Scientist: The target is a stress responsive A/B barrel domain protein from Eubacteriales, and the binder is a nanobody.

Target sequence: MYPLFGIINIEITLRGDVKVIKHIILWNFQEGKGSEEDKLKIKNELEGLKDKIPGIIKIEVVTTPIAGSNADIMLNSTFESIEDLNNYQVHEEHIKVAEFVRSITCNRMCMDFFSVDD

Starting binder: QVQLVESGGGLVQPGGSLRLSCAASGFTFKLSFMNWVRQPPGKGLEWVSGISPLLGYTTYADSVEGRFTIIRDNDKKMVYLQMTSLKTEDTAVYYCARELDIYITNNLDGLEVEGQGTQVTVSS

Predicted starting complex, target first:
């Protein structure tokens, strides 16, 4: 039996993958909405939340789908943790932007999932 | 505890007006989407109107648009429903409700109805 005195148990901590939260939203514009001014405002207001709310790693709004798309606008965002995403959703700055977005959009689809860091 | 207390109902003739009030407590009112729903006699709940917390965007059921106005006062934690041009079809118990999920709109499933409601009766 090999003596355990010489065993320094090197516990290999798995540090490979940092899990982040992806928060992906798709919408359509309501009938008669979705002007270039509307698109610019949604993009600027949502993307500007990165400077106002902690825990946002990345936030991007796409207003230019290619032909064949059935969604008009996408939020592509990444959060450090579920706690950060939860805090974001109830944050006053997010609520202010959300009530505007909600006033001109419809057919909201949301996918939240864990992802490997990027 | 969340509490929603409705008042201001009564008996009114067709074409008449009423203003309903809702006093709210026990939650962060200024960040909550607020709604009115109603229950006509012998029927289920139906959504009437909603108002956003900060910018005050309003929505209305087709059956009441142009006749009802939803109003909020964040300082007093109050929601109102100003009703005009009332019809017999508007007879119902009216409830205010907060939205539990800001992404469920015009849908009863996302609403918290806690109060006793206030009776509106439109009859000649």
């Amino acid at each position: 039996m090999y003596p355990l005195f010489g065993i320094i148990n090197i516990e290999i901590t798995l540090r490979g993958d940092v899990k982040v939260i992806k928060h992906i939203i798709l919408w359509n514009f309501q009938e008669g909405k979705g002007s270039e001014e509307d698109k610019l405002k949604i993009k600027n207001e949502l993307e500007g939340l990165k400077d106002k709310i902690p825990g946002i790693i990345k936030i991007e709004v796409v207003t230019t789908p290619i032909a064949g798309s059935n969604a008009d606008i996408m939020l592509n965002s990444t959060f450090e943790s579920i706690e950060d995403l939860n805090n974001y959703q109830v944050h006053e700055e997010h609520i202010k932007v959300a009530e505007f977005v909600r006033s001109i959009t419809c057919n909201r689809m949301c996918m939240d999932f864990f992802s490997v860091d990027d | 505890q969340v509490q929603l207390v409705e008042s201001g109902g009564g008996l009114v003739q067709p074409g008449g007006s009423l203003r309903l009030s809702c006093a709210a407590s026990g939650f962060t009112f200024k960040l909550s989407f607020m709604n009115w729903v109603r229950q006509p006699p012998g029927k289920g709940l139906e959504w009437v109107s909603g108002i956003s917390p900060l910018l005050g965007y309003t929505t209305y059921a087709d059956s009441v648009e142009g006749r009802f106005t939803i109003i909020r006062d964040n300082d007093k934690k109050m929601v109102y429903l100003q009703m005009t041009s009332l019809k017999t079809e508007d007879t119902a118990v009216y409830y205010c409700a907060r939205e539990l999920d800001i992404y469920i709109t015009n849908n009863l499933d996302g609403l918290e109805v806690e109060g006793q409601g206030t009776q509106v009766t439109v009859s000649s």

Where do they meet?

Colleague: Mainly along a helical stretch of the target from Q89 to S103, plus R108 in a loop. The site is rich in charged side chains, with hydrophobic I95 and F100 among them. Numbering is sequential along each chain and follows no antibody scheme. All structures and binding outcomes here are computer predictions, not measurements.

Scientist: Could you tell me whether the first step, K30F, L54D and L55Q in the binder, tends to improve or spoil binding?

Colleague: It is predicted to spoil it badly. Binder L54 and L55 originally cover target I95, K96 and E99, while K30 only grazes target E92. The variant has no reliable pose. Polar replacements may sacrifice that packing, and aspartate could be repelled by target E99.

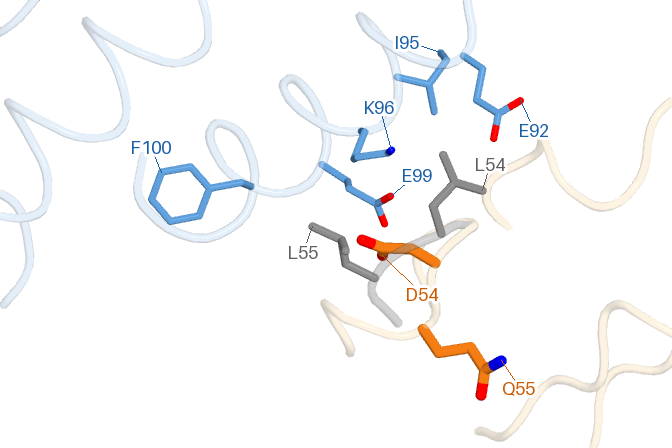
L54D and L55Q are overlaid on the earlier pose near target I95, K96 and E99, with old side chains gray, new ones orange and target residues blue. Dashes in these pictures mark polar contacts in a single prediction; a bond that most other predictions lack is treated as absent in the text.

Scientist: Briefly: S52Y, L54R and I102E, and binding?

Colleague: Severely impaired, in the prediction. In the starting design, binder S52 hydrogen-bonds to target E99, and L54 and I102 both rest against target I95. The new contacts are uncertain, but tyrosine may crowd the serine's spot, and charges seem poor partners for an isoleucine.

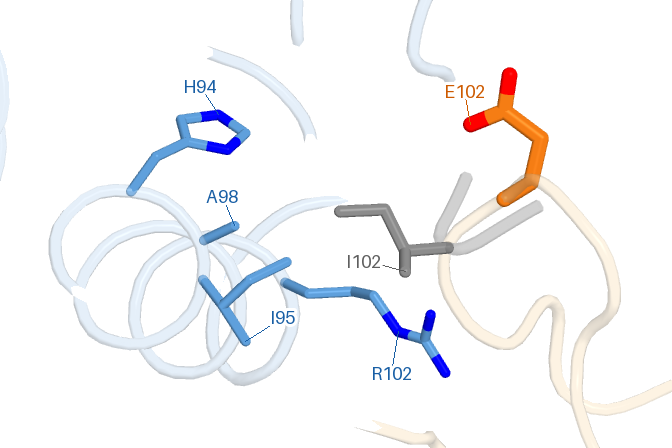
I102E is overlaid on the earlier pose beside target H94, I95, A98 and R102.

Scientist: Would L31A, L55Q and I102L hurt the binder's grip?

Colleague: Yes, they are expected to weaken it. The original side chains lie against target E92, the K96 and E99 pair, and I95, respectively. No dependable pose emerges, so looser packing is only a plausible explanation.

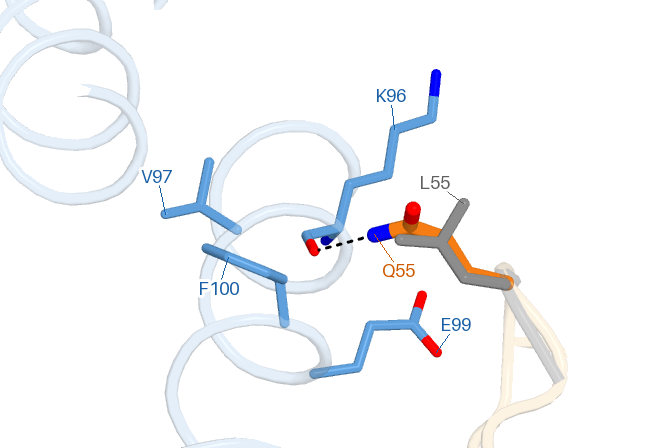
L55Q is shown with target K96, E99 and F100.

Scientist: Do L55S, I102P and Y103G tend to improve or spoil binding?

Colleague: They spoil predicted binding greatly, leaving the placement unresolved. Binder Y103 normally hydrogen-bonds to target H94 and leans on target R108, and glycine has no side chain for either job. Proline might also disturb the backbone hydrogen bond between binder I102 and target R102.

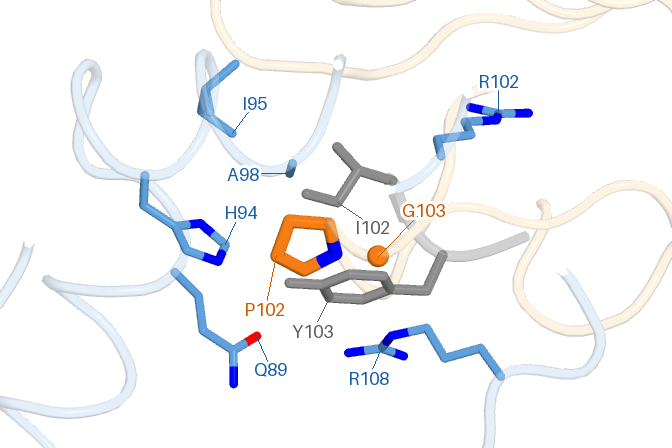
I102P and Y103G are shown with target H94, I95, R102 and R108.

Scientist: In short, what about S52N, P53V and L54D?

Colleague: Modelled binding falls far below the start. All three original residues engage target E99. There is no trustworthy new pose, but reshaping this loop and adding an acid beside that glutamate could both be costly.

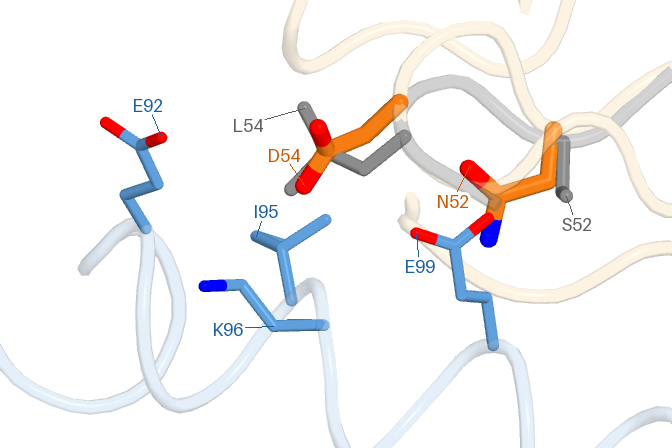
L54D and S52N are overlaid on the earlier pose near target I95, K96 and E99.

Scientist: Would F33K alone weaken the hold on the target?

Colleague: Yes, sharply, by prediction. The binder's ring lies against target E99 and R102, and with lysine no clear arrangement appears. Charged residues have carbon-rich stems, which probably suit an aromatic face, whereas lysine may be repelled by the arginine.

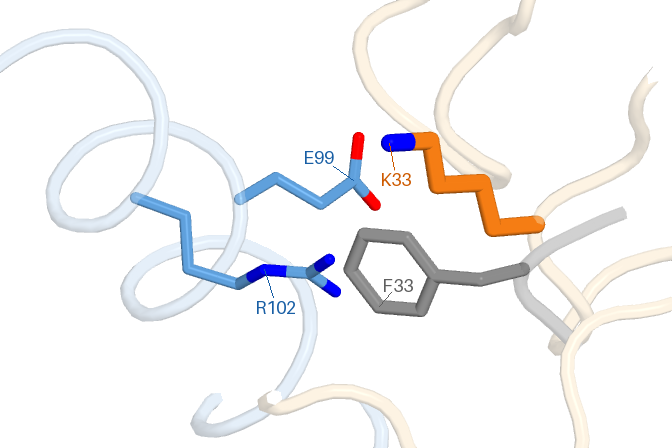
F33K is shown with target E99 and R102.

Scientist: Are P53N, L55E and I102M likely to help or harm?

Colleague: The computed harm is large. Binder P53 and L55 sit against target E99, and I102 against target I95. The variant cannot be placed reliably. A glutamate facing another glutamate is a suspect, though this step doesn't separate the substitutions.

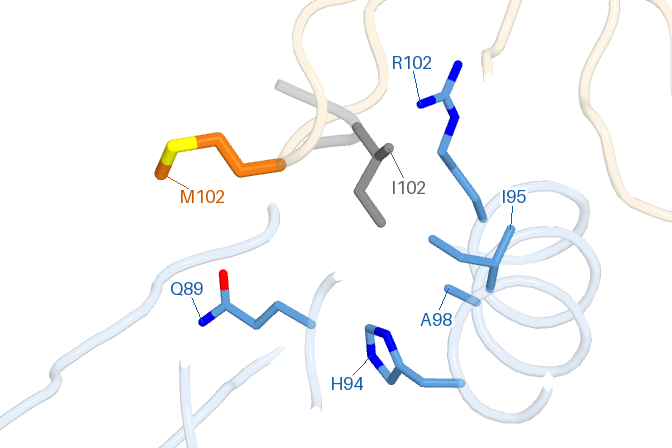
I102M is overlaid on the earlier pose near target H94, I95 and R102.

Scientist: Briefly: K30M, E99Q and Y103F in the binder?

Colleague: Much weaker predicted binding, with no settled pose. The binder's own E99 forms a salt bridge with target R102, which neutral glutamine cannot keep. Phenylalanine also lacks the tyrosine hydroxyl, the likely partner of target H94. Either loss could matter.

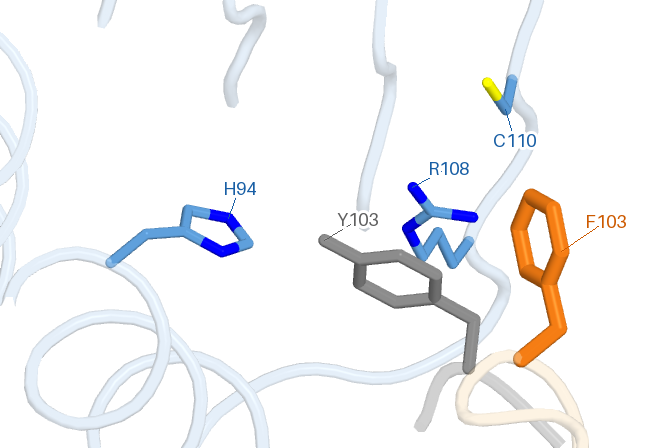
Y103F is overlaid on the earlier pose near target H94 and R108.

Scientist: Would F33Y with L55E hurt the grip?

Colleague: Yes, a steep drop is expected, so the start remains the best design so far. Binder F33 and L55 both press on target E99, and their replacements' contacts are unresolved. The added hydroxyl may not fit, or the added acid may be repelled.

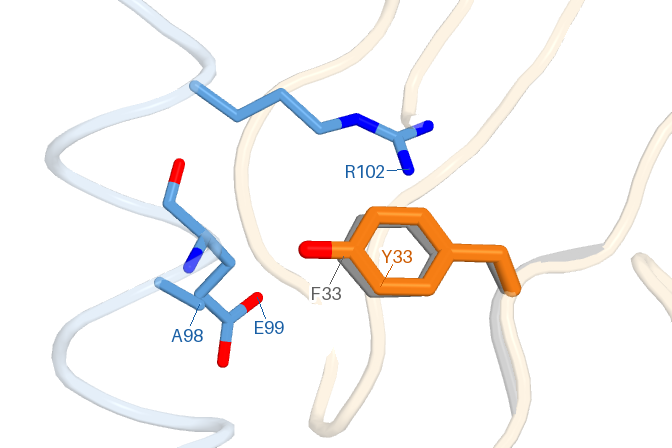
F33Y is overlaid on the earlier pose beside target A98, E99 and R102.

Scientist: Could you say whether L54F, T105G and G110N improve or spoil binding?

Colleague: They improve predicted binding, and all three carry forward. Binder F54 keeps leucine's contacts with target I95 and K96 and its backbone hydrogen bond to E99, and now packs against target E92 and E99 too. Meanwhile, binder P53 loses its packing on target E99, G105 only brushes the target R102 that threonine rested on, and position 110 has no lasting contact either way. The broader ring is the likeliest contributor, though it isn't tested alone.

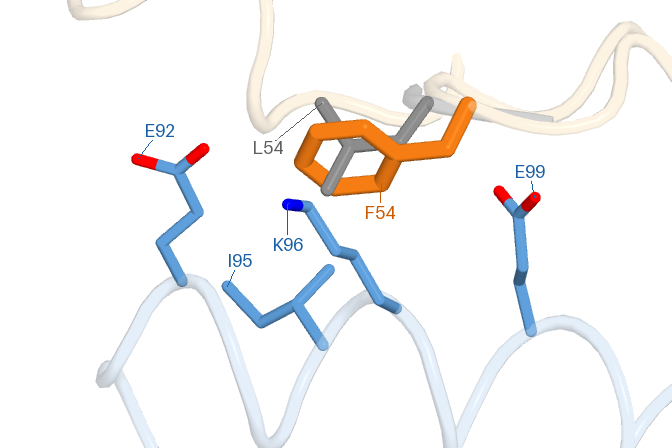
L54F is shown with target E92, I95, K96 and E99.

Scientist: From that design, what do L31R and F54L do?

Colleague: They impair modelled binding. Binder L31 touches target E92 and I95 at this stage, while arginine keeps only I95, with no salt bridge. Leucine at 54 gives up the ring's packing against target E99. Binder P53 and L55 regain contact with target E99 and K96, respectively, but apparently not enough to compensate.

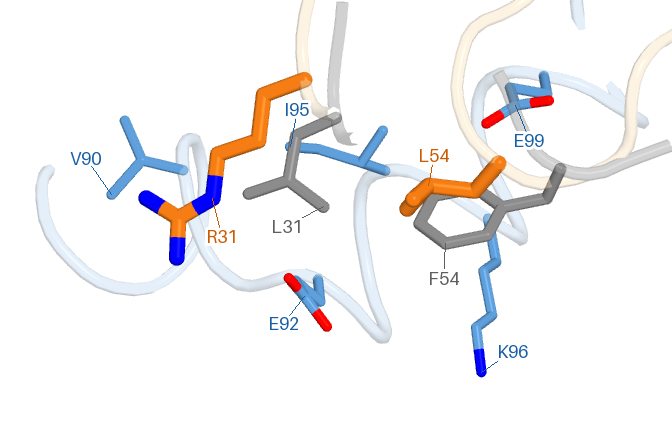
F54L and L31R are shown with target E92, I95, K96 and E99.

Scientist: Would L55G loosen the binder's hold?

Colleague: Yes, it is predicted to bind less well than the best design so far. Binder L55 has packing and a backbone hydrogen bond with target E99, which glycine scarcely reaches. Binder G56 picks up such a bond, but among other shifts, F33 and Y57 lose target E99 and F54 loses target E92. The leucine seems to help seat its neighbours.

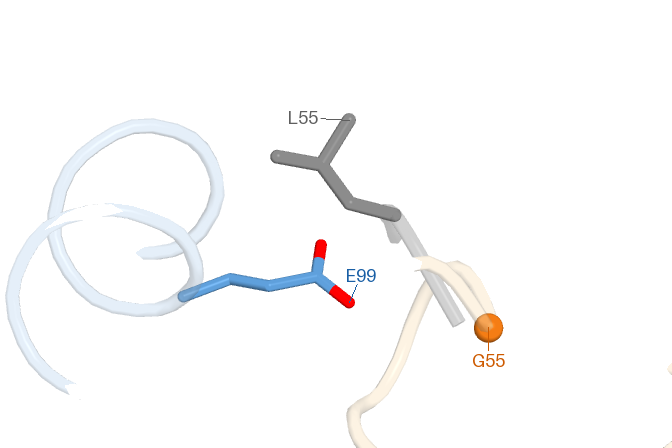
L55G is shown beside target E99, with the old binder overlaid on the new pose.

Scientist: Do the binder substitutions F33Y, L55K and E99Y tend to improve things or spoil them?

Colleague: They spoil computed binding badly, and no credible pose remains. Binder F33 and L55 had packed against target E99, and tyrosine cannot replace binder E99's salt bridge to target R102. Any attraction between the new lysine and target E99 appears insufficient.

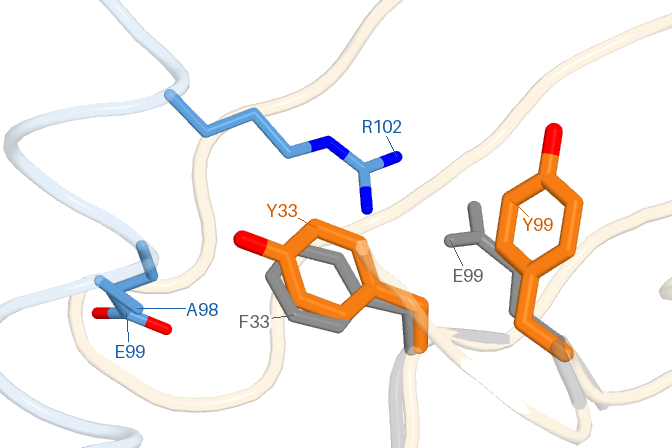
Binder F33Y and E99Y are overlaid on the earlier pose near target A98, E99 and R102.

Scientist: Briefly: N106G and binding?

Colleague: A large predicted loss. Binder N106 only skims target R102, yet the glycine variant has no reliable placement. The contacts don't explain this. Perhaps glycine makes the loop too flexible.

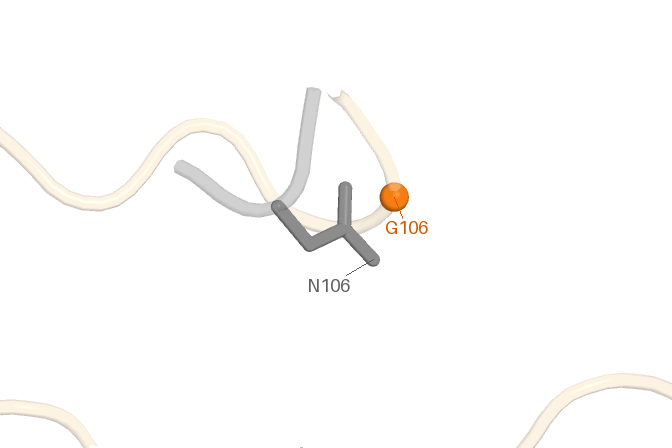
N106G is overlaid on the earlier pose, with no target residue close enough to draw.

Scientist: Would Y103Q hurt the grip?

Colleague: No, it is expected to strengthen it, and it is kept. In the best design so far, the tyrosine hydrogen-bonds to target Q89 and H94 and rests on R108. Glutamine gives up H94, but packs against and hydrogen-bonds to both Q89 and R108, adding a backbone hydrogen bond with R108. Binder I102 also regains target I95. A slimmer, flexible amide seems to suit this polar patch.

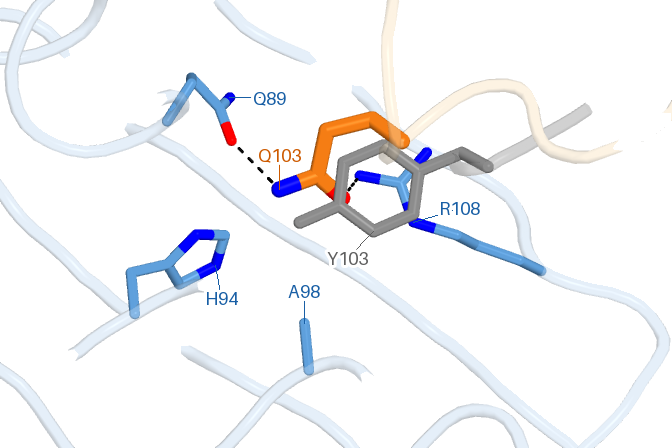
Y103Q is shown with target Q89, H94 and R108.

Scientist: On top of that, do T28E and K30R improve or spoil binding?

Colleague: They improve it in the prediction, and both are retained. Binder K30 had no persistent contact, whereas R30 forms a salt bridge with target E92, plausibly through its longer reach and broader charged tip. Position 28 makes no steady contact before or after, though an indirect contribution remains possible.

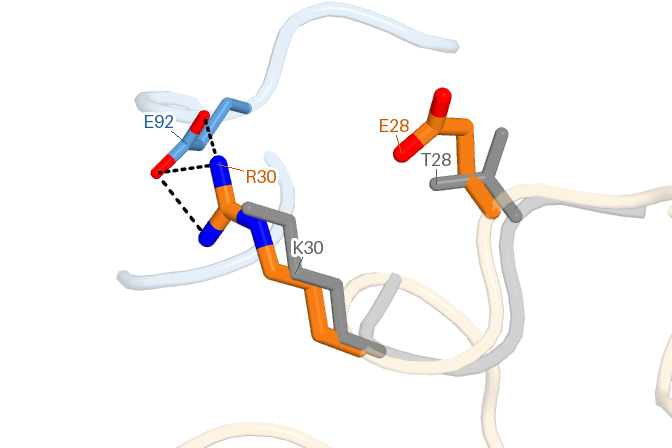
K30R and T28E are shown with target E92.

Scientist: In a word or two, S52D with Y57A?

Colleague: Far weaker modelled binding than the best design so far. Binder S52 hydrogen-bonds to target E99, and Y57 lies across target E99 and S103. The new pose is uncertain, but aspartate would set an acid against an acid, and alanine removes the ring.

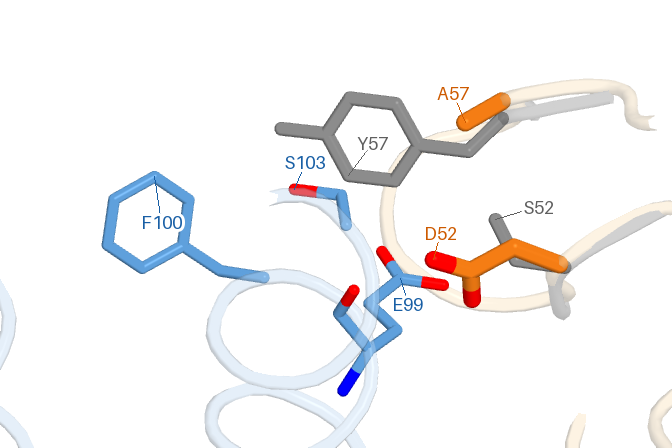
Y57A and S52D are overlaid on the earlier pose near target E99, F100 and S103.

Scientist: Which design comes out best overall?

Colleague: The one carrying T28E, K30R, L54F, Y103Q, T105G and G110N. It is predicted to bind far better than the start, with a confidently modelled interface.

Final binder: QVQLVESGGGLVQPGGSLRLSCAASGFEFRLSFMNWVRQPPGKGLEWVSGISPFLGYTTYADSVEGRFTIIRDNDKKMVYLQMTSLKTEDTAVYYCARELDIQIGNNLDNLEVEGQGTQVTVSS

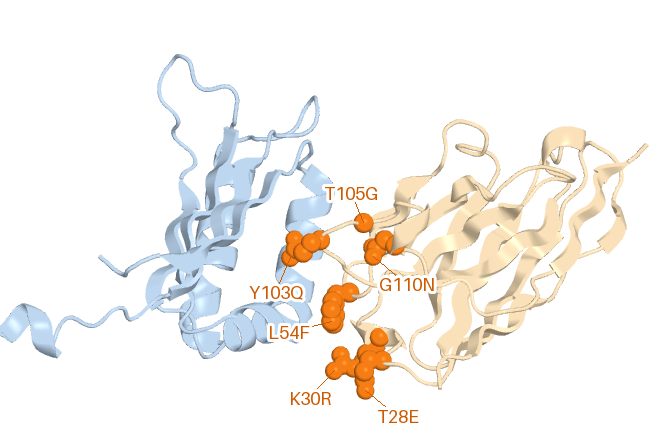
The final complex shows the target in pale blue and the binder in pale orange, with side chains that differ from the start as orange spheres.

Scientist: So what does this target want from a binder?

Colleague: The predictions favor hydrophobic packing along the helix, with matched polar partners around it. Target E99 is the hub, met by a small hydrogen-bonding serine at binder 52, leucine at 55, and aromatic rings at 33, 54 and 57. Binder F54 and I102 cover target I95, and L31 rests on target E92. The favored polar pairings are binder R30 with target E92, binder E99 with target R102, and binder Q103 with target Q89 and R108.

They disfavor lysine at binder 33 and glycine at 55 or 106, each tested alone. They also argue against acids at binder 52, 54 or 55, next to target E99, and against removing binder E99's charge, although that evidence comes only from combined substitutions.